# Antibody mutations at the helical face of a DUF4224 protein

The target was a DUF4224 domain-containing protein from Betaproteobacteria. The site was mostly helical, with adjoining loops, and mixed hydrophobic and charged side chains. All structures and effects described here came from a structure prediction model and may not reflect real binding.

Target sequence: MSSIRINKEELIELTGKQQTSAQVKWFKQHLNINIACDAKGPILNHAIYSELLKKQYGLIPEAPNAVKRPQVILRN

Starting antibody Fv: VH: EVQLVESGGGLVQPGGSLRLSCAASGFTFSLNTMHWVRQAPGKGLEWVAGILLYDGSSYYADSVKGRFTISADTSKNTAYLQMNSLRAEDTAVYYCARDLLSEPGTFAYWGQGTLVTVSS VL: DIQMTQSPSSLSASVGDRVTITCRASQDVGFKLAWYQQKPGKAPKLLISWDNHLQSGVPSRFSGSGSGTDFTLTISSLQPEDFATYYCQQGRSFPFTFGQGTKVEIK

In silico complex, binder last:
């Protein structure tokens, strides 16, 4: 099991925003997170994004399959 | 351009099974949730099932839980609905739908629908 | 589950009339409400997404208002092509639920 970083094209598709600052604002407004950035923009992997979606929907995980939890990358 | 095409509907007897397919194109499949929404003849819309494409987590309306299974094959950009133990009240047009990526649960893209008729 | 109740179930109006359709949620859904239009034999079409945002290509005579539990879809000047059934739908949580629909008939 691996967690791949959401790339630039995926971030644009996800947020609808081209600029990093607009993407950061989007994450705060829609997911209530202060996302950290590097030179490539917001730092978010697919596994963490899926967990944020589940929380937003009020969903309960179906099975105990969390052998390793992704590190939270919402820090600088 | 986002496109969704359903297939697999038809006539089936009560207690029977059908598998619906939804072929998708024009978006990053793994970021989305995909959904099935049905509409019985002359009736309103009912959400049936949803799947988070990244890890396969799936969710169901109480009316179908235990009988229907939603799944996806991300390599084929296709979602499926396996319908078992079908009942007359499952008769409906079944739509696959994709939500707006920025508004999970807002269905911006719909297929044409496929009719499932459950009748003796 | 969040129940969505639309009013009225059906209405008849003349071309040019102002039409309003209401939608009440059984729980606070914040701004997470969408409106759809469905014509016979066709899939639903998204008209208005969250926070009453009008979708691209939808005529400006359509507007949404409200938040929390009470929402309204307004057609400011009804046109012949607006004959359809309209649905509200909450997007706050599973299971996603629709109102029962409002059928709009043109006199």
């Amino acid at each position: 099991m691996s967690s791949i970083r959401i790339n630039k094209e995926e971030l644009i598709e996800l947020t609808g925003k081209q600029q990093t600052s607009a993407q950061v604002k989007w994450f705060k407004q829609h997911l209530n997170i202060n996302i950290a950035c590097d030179a490539k923009g917001p730092i978010l992997n697919h596994a963490i994004y899926s967990e944020l979606l589940k929380k937003q929907y009020g969903l309960i995980p179906e099975a105990p399959n969390a052998v390793k939890r992704p590190q939270v990358i919402l820090r600088n | 351009e986002v496109q969704l095409v359903e297939s697999g509907g038809g006539l089936v007897q009560p207690g029977g099974s059908l598998r619906l397919s939804c072929a998708a194109s024009g978006f990053t499949f793994s970021l989305n949730t995909m959904h099935w929404v049905r509409q019985a003849p002359g009736k309103g819309l009912e959400w049936v099932a949803g799947i988070l494409l990244y890890d396969g987590s799936s969710y169901y309306a109480d009316s179908v839980k235990g009988r229907f299974t939603i799944s996806a094959d991300t390599s084929k950009n296709t979602a499926y609905l396996q319908m078992n133990s079908l009942r007359a009240e499952d008769t409906a047009v079944y739509y696959c739908a994709r939500d707006l990526l920025s508004e999970p649960g807002t269905f911006a893209y719909w297929g044409q629908g496929t009719l499932v008729t459950v009748s003796s | 589950d969040i129940q969505m109740t639309q009013s009225p179930s059906s209405l008849s109006a003349s071309v040019g009339d102002r039409v309003t359709i209401t939608c009440r949620a059984s729980q606070d859904v914040g701004f997470k409400l969408a409106w759809y239009q469905q014509k016979p034999g066709k899939a639903p079409k998204l008209l208005i997404s969250w926070d009453n945002h009008l979708q691209s290509g939808v005529p400006s005579r359509f507007s949404g208002s409200g938040s929390g539990t009470d929402f309204t879809l307004t057609i400011s000047s009804l046109q012949p092509e607006d004959f359809a059934t309209y649905y509200c739908q909450q997007g706050r949580s599973f299971p996603f639920t629709f109102g029962q629909g409002t059928k709009v008939e043109i006199k």

Residues were numbered sequentially along each chain, not by an antibody scheme. Each step was compared with the running best, initially the starting design.

## The heavy-chain loops and the helical face

The first step was heavy-chain F27Y/L31Q/Y54K. Phe27 had no stable target contact, Leu31 lay against target Ile6, Glu10, His46 and Tyr49, and Tyr54 against target His46, Ala47 and Ser50. With these mutations, predicted binding came out weaker, and they were dropped. The variant could not be placed reliably. Making two hydrophobic contact residues polar may have been costly, but no mutation was isolated.

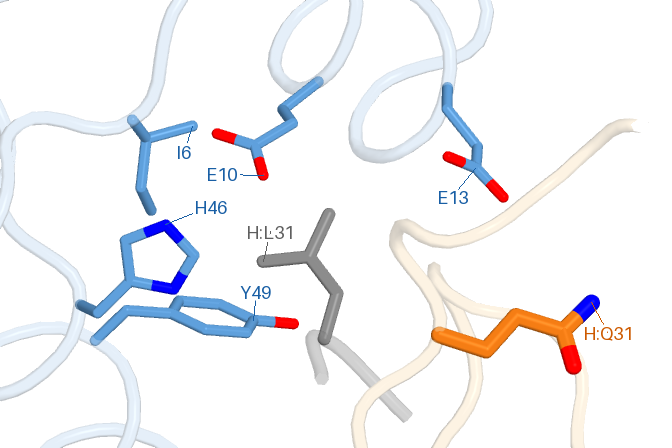
Heavy-chain L31Q overlaid on the earlier pose near target Ile6, Glu10, His46 and Tyr49, with the old side chain gray, the new one orange and target residues blue. Throughout, dashed lines are the polar contacts of just the one model drawn; the text counts only contacts that most of the models share.

Heavy-chain G105K replaced a CDR-H3 glycine that grazed target Tyr57. Its predicted effect on binding was essentially null, and it was not kept. The lysine met target Gln56 and Tyr57 and hydrogen-bonded to the Gln56 backbone. Lost contacts at heavy-chain Leu52 and light-chain Phe94 may have offset this.

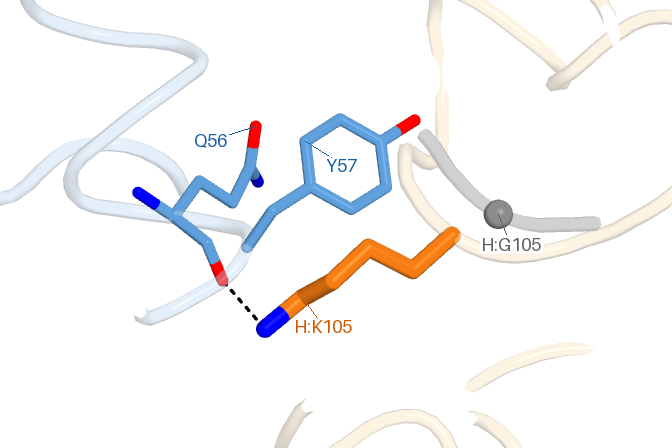
Heavy-chain G105K beside target Gln56 and Tyr57.

Heavy-chain Y59R changed a CDR-H2 tyrosine resting on target Leu59. It amounted to a neutral mutation for predicted binding and was set aside. Arginine retained that contact and hydrogen-bonded to the backbone of target Gly58, but heavy-chain Ser57 lost its bond to target Lys54, suggesting an even trade.

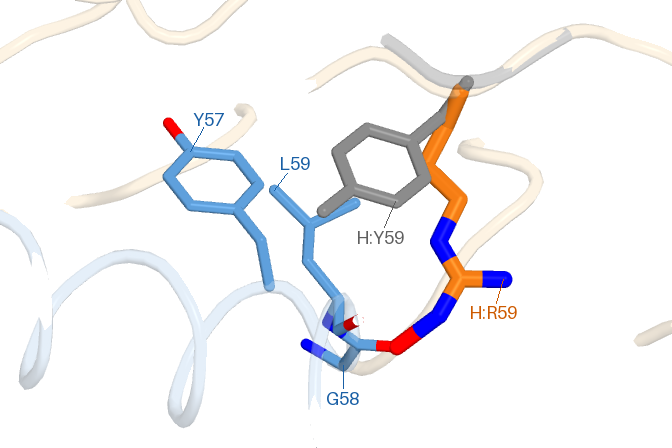
Heavy-chain Y59R near target Gly58 and Leu59, with the old binder overlaid on the new pose.

Heavy-chain Y54V shortened the side chain lying against target His46, Ala47 and Ser50. As a result, predicted affinity was gained, and the variant became the running best. Valine met target His46, Tyr49 and Ser50, and the pose shifted. Heavy-chain Asp55 left the like-charged target Glu51 and hydrogen-bonded to Ser50, while heavy-chain Leu52 reached target Tyr57. The compact side chain probably let CDR-H2 settle more favorably.

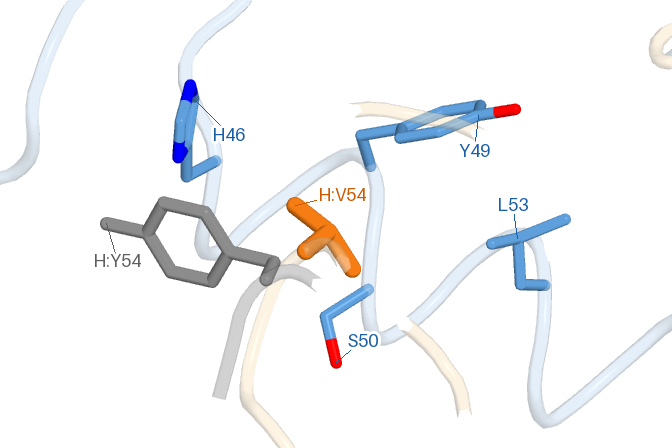
Heavy-chain Y54V near target His46, Tyr49 and Ser50, with the old binder overlaid on the new pose.

## Around target Tyr57

Heavy-chain T33V/P104V was combined with light-chain F31E. Thr33 had hydrogen-bonded to target Tyr57, Pro104 had touched target Leu53 and Tyr57, and Phe31 had lain along target Lys68, Arg69 and Pro70. Incorporating the set left predicted affinity about the same, and it was not retained. Val104 preserved the proline's contacts, Val33 only brushed target Leu53, and Glu31 made no lasting contact. In the shifted pose, heavy-chain Asp99 also lost its bond to Tyr57, but heavy-chain Ser102 gained a backbone hydrogen bond with target Leu14, possibly compensating.

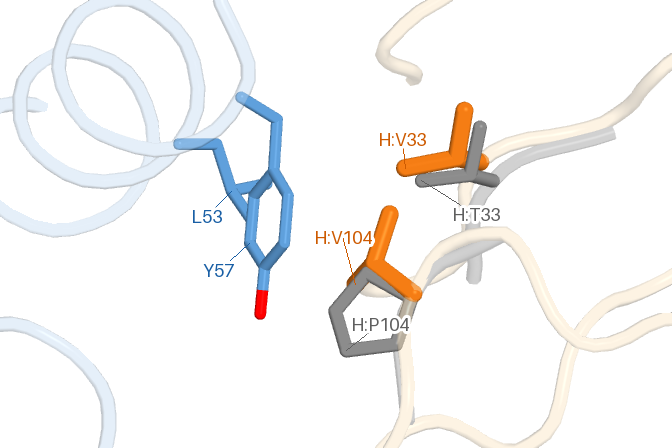
Heavy-chain T33V/P104V near target Leu53 and Tyr57, with the old binder overlaid on the new pose.

Heavy-chain D99E lengthened a CDR-H3 acid hydrogen-bonded to target Tyr57. With this mutation, predicted binding came out stronger, and it joined the running best. Glutamate kept the bond and also nestled against the tyrosine. Its extra methylene probably supplied useful reach without changing the charge.

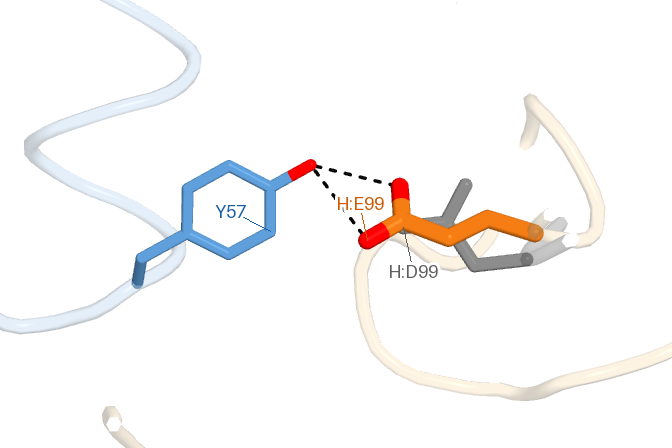
Heavy-chain D99E beside target Tyr57.

Heavy-chain P104V was next made alone, at the proline touching target Leu53 and Tyr57. Its computed effect on binding was negligible, so proline stayed. Valine held both contacts and added target Gln56, suggesting that either small nonpolar residue could fill this space.

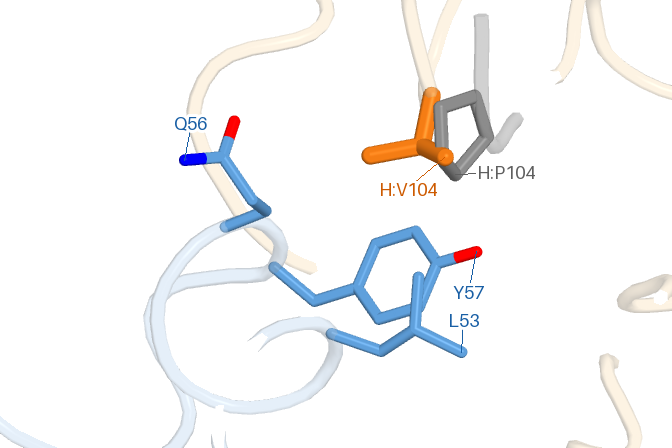
Heavy-chain P104V beside target Leu53, Gln56 and Tyr57.

Heavy-chain T33Y enlarged the CDR-H1 threonine that touched and hydrogen-bonded to target Tyr57. It represented a large downgrade to predicted binding and was discarded. The model found no dependable binding mode. Since the similarly sized valine had been tolerated alongside other mutations, the ring's bulk was a likelier cause than the lost hydrogen bond.

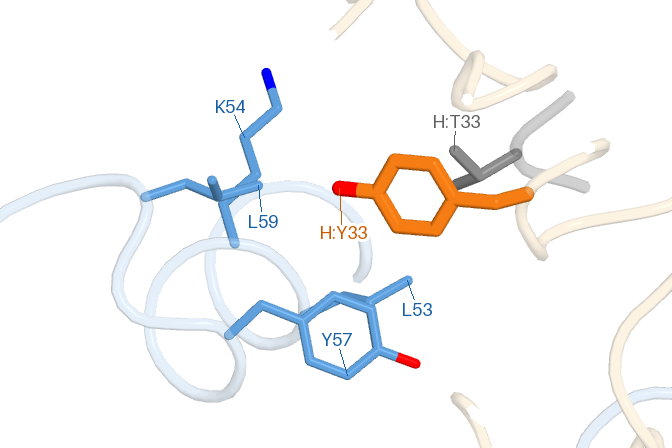
Heavy-chain T33Y near target Leu53, Lys54, Tyr57 and Leu59.

## The Glu13 patch and the light-chain loops

Heavy-chain L101K altered the CDR-H3 leucine lying against target Glu13 and Leu14. Predicted affinity was neither appreciably gained nor lost, and the running best stood. Lysine still touched Leu14 but formed no salt bridge with Glu13, so its charge apparently found little use.

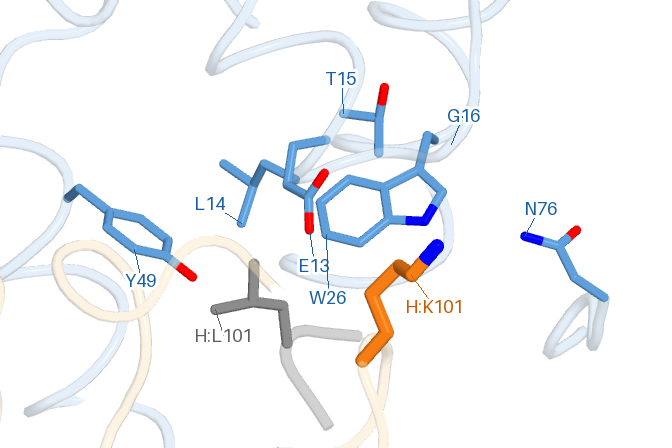
Heavy-chain L101K near target Glu13 and Leu14.

Heavy-chain L101R, at the same leucine, came with light-chain F31Y/H53K, at positions with no stable target contact in the running best. Incorporating them boosted predicted affinity, and all were carried forward. Arg101 kept the contact with target Leu14 and formed a salt bridge with Glu13. Tyr31 lay along target Val67 through Pro70, while Lys53 remained unengaged. Heavy-chain Ser102 and Pro104 also reached target His30 and Leu31, respectively. Arginine's longer reach and broad charged group may explain its difference from lysine, but the gain could not be assigned to one mutation.

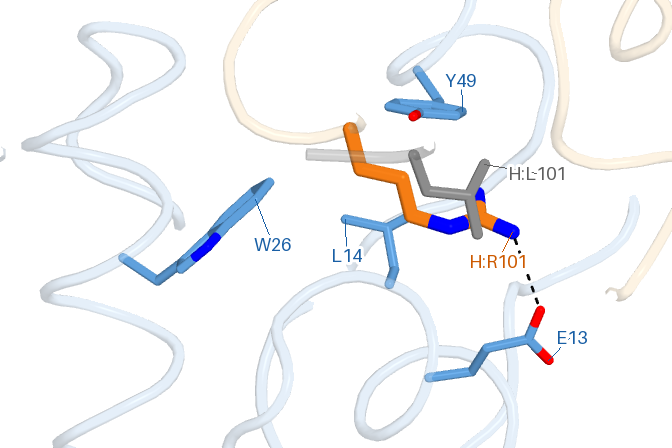
Heavy-chain L101R near target Glu13 and Leu14.

Light-chain S93Y replaced a CDR-L3 serine that skimmed target Tyr57 and Gly58. With this mutation, predicted binding came out weaker, and serine was retained. The ring rested on Gly58, while heavy-chain Thr33 lost its packing against target Tyr57. The added bulk may have disturbed the fit around that tyrosine.

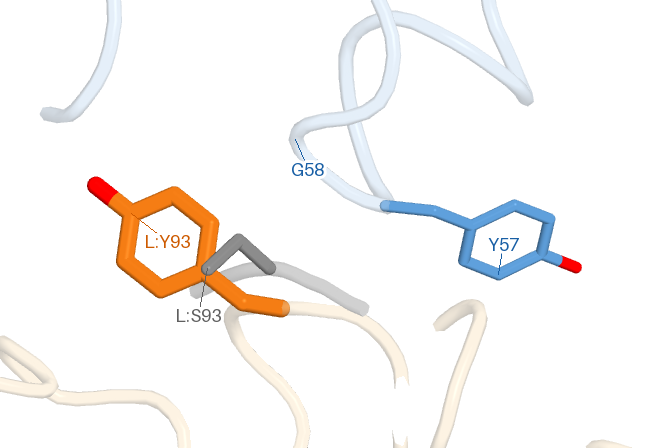
Light-chain S93Y beside target Tyr57 and Gly58.

Heavy-chain N32D was paired with light-chain K53S/F96P. Of the original residues, only Phe96 had a stable target contact, with Tyr57. The predicted effect on binding was favorable, giving a new running best. Asp32 and Pro96 made no persistent contact, and Ser53 just reached target Arg69. Elsewhere, heavy-chain Ser57 hydrogen-bonded to target Lys54, and heavy-chain Arg101 drew against target Glu13. The mutated residues' contacts did not explain the gain, which may have been indirect.

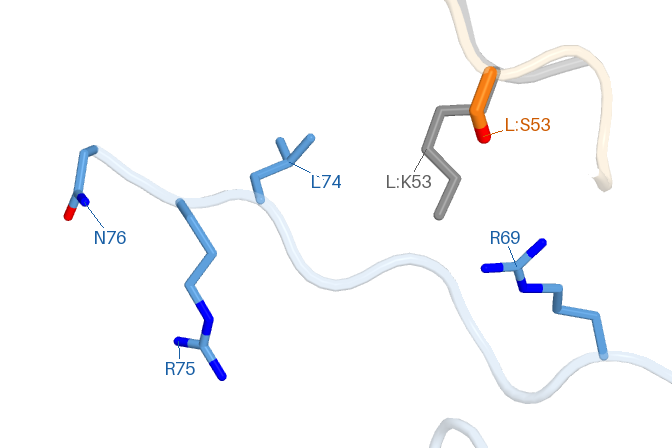
Light-chain K53S near target Arg69, Leu74, Arg75 and Asn76.

## CDR-H3 and the flanking contacts

Heavy-chain S102R changed a serine tucked against target Trp26 and His30. It amounted to a major downgrade to predicted binding and was dropped. Arginine touched the same residues, so the contacts offered no explanation, though crowding or poor solvation of its charge was possible.

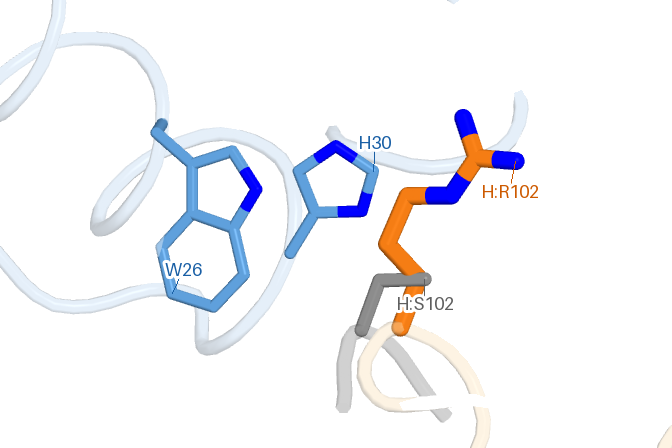
Heavy-chain S102R beside target Trp26 and His30.

Heavy-chain L31P/R101S was combined with light-chain Y31R. Leu31 had touched target Ile6 and Glu10, Arg101 had engaged target Glu13 and Leu14, and Tyr31 had lain along target Val67, Lys68 and Arg69. As a result, much predicted affinity was lost, and the set was discarded. The variant's placement was uncertain. Serine could not form the salt bridge, proline may have distorted CDR-H1, and the new arginine may have been repelled by the basic target loop, but these effects were not separated.

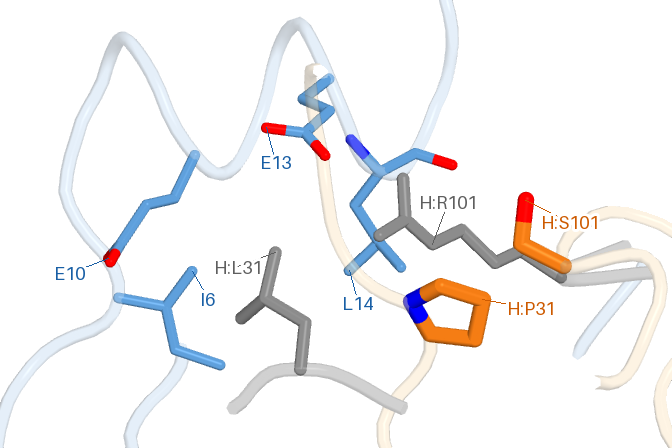
Heavy-chain L31P/R101S overlaid on the earlier pose near target Ile6, Glu10, Glu13 and Leu14.

Heavy-chain G105K was repeated in the current background, where the glycine still grazed target Tyr57. Incorporating it sharply reduced predicted affinity, so glycine stayed. No reliable arrangement of the complex emerged. Because the same mutation had earlier been neutral, the intervening changes may have left CDR-H3 less able to accommodate it.

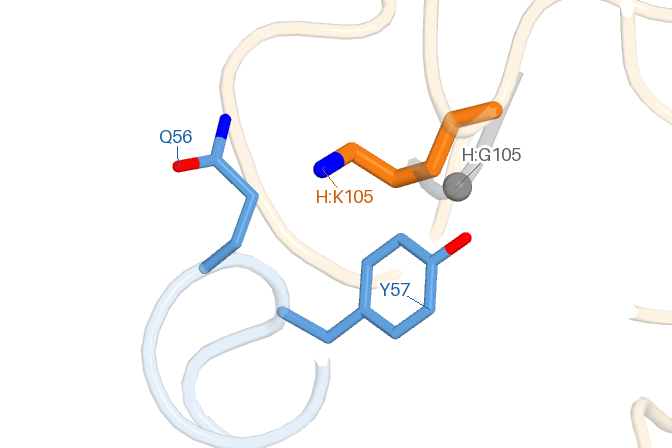
Heavy-chain G105K near target Gln56 and Tyr57.

Heavy-chain S102M returned to the serine against target Trp26 and His30. With this mutation, predicted binding came out far weaker, and it was not kept. Methionine touched both residues, but the pose shifted and heavy-chain Pro104 left target Leu31 and Leu53. As charged and uncharged long side chains had both fared badly, size was the likelier problem.

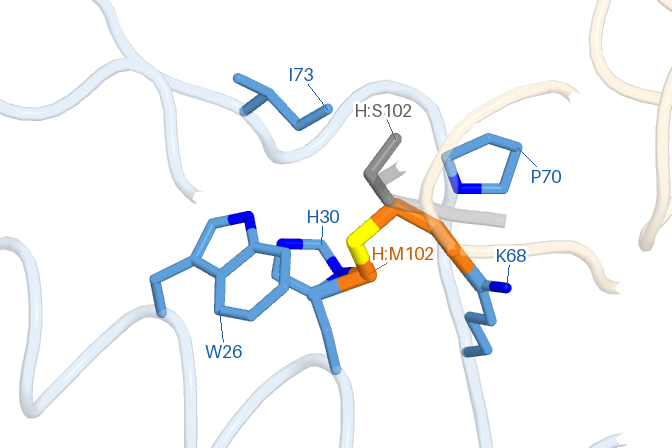
Heavy-chain S102M near target Trp26 and His30.

Heavy-chain Y59T/G105R came with light-chain F94V. Tyr59 had rested on target Leu59, and Gly105 had brushed target Tyr57. Phe94 had touched both and shared a backbone hydrogen bond with Tyr57. The predicted effect on binding was strongly unfavorable, and the running best stood. The model could not position the variant with confidence. Removing the aromatic cover of target Leu59 may have mattered, although lysine alone at heavy-chain position 105 had already been very costly in this background.

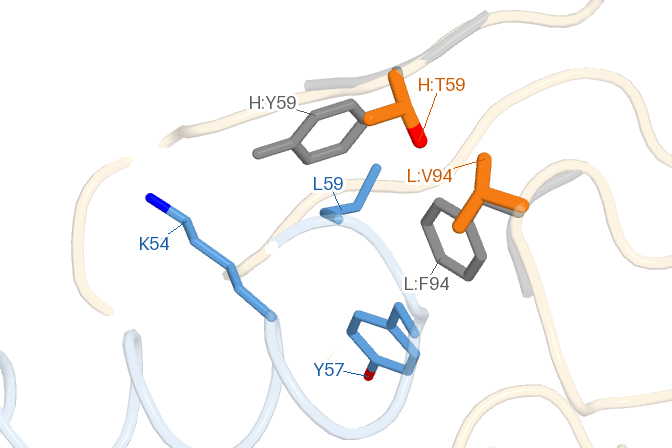
Heavy-chain Y59T and light-chain F94V overlaid on the earlier pose near target Lys54, Tyr57 and Leu59.

Light-chain Y31F removed the hydroxyl from the CDR-L1 tyrosine along target Val67, Lys68 and Arg69. It was about neutral for predicted binding, and tyrosine was retained. Phenylalanine met target Pro70 and Gln71 instead, suggesting that either ring could find a place along this loop.

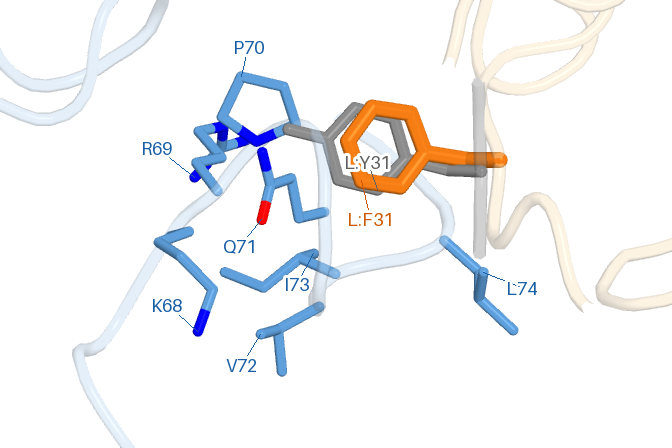
Light-chain Y31F near target Lys68, Arg69, Pro70 and Gln71.

## The overall interface

The best design carried heavy-chain N32D/Y54V/D99E/L101R and light-chain F31Y/H53S/F96P. Its interface was modelled confidently, and its predicted binding was far better than that of the starting design.

Final antibody Fv: VH: EVQLVESGGGLVQPGGSLRLSCAASGFTFSLDTMHWVRQAPGKGLEWVAGILLVDGSSYYADSVKGRFTISADTSKNTAYLQMNSLRAEDTAVYYCARELRSEPGTFAYWGQGTLVTVSS VL: DIQMTQSPSSLSASVGDRVTITCRASQDVGYKLAWYQQKPGKAPKLLISWDNSLQSGVPSRFSGSGSGTDFTLTISSLQPEDFATYYCQQGRSFPPTFGQGTKVEIK

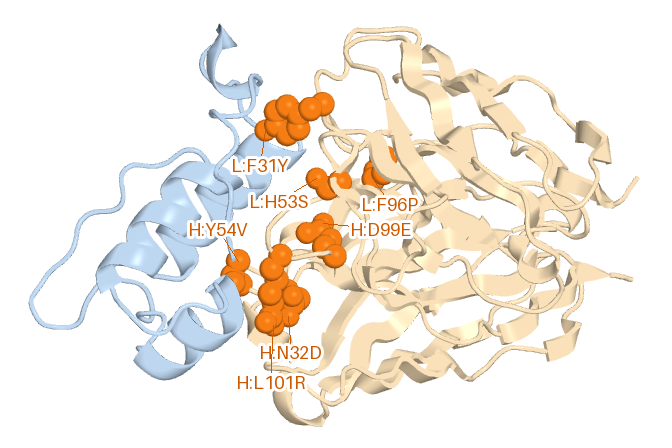
The final complex, with the target pale blue, the binder pale orange and side chains differing from the start as orange spheres.

The predictions favored an interface centered on target Tyr57. Heavy-chain Thr33 and the longer acid Glu99 hydrogen-bonded to it, a small nonpolar residue at heavy-chain position 104 lay against it, and light-chain Phe94 bonded to its backbone. Phe94 and heavy-chain Tyr59 also covered target Leu59, though arginine was tolerated in place of the tyrosine.

Along the helical face, the model preferred compact valine at heavy-chain position 54, with heavy-chain Asp55 meeting target Ser50 and Lys54. The best design also placed heavy-chain Arg101 against target Glu13 and Leu14, heavy-chain Leu31 against target Ile6 and Glu10, and an aromatic ring at light-chain position 31 along the basic loop, although none was shown individually to be necessary.

The predictions disfavored bulky side chains at heavy-chain positions 33 and 102 and light-chain position 93, and long basic ones at heavy-chain position 105 in the final background. Small residues suited these positions, even where a larger one could touch the target.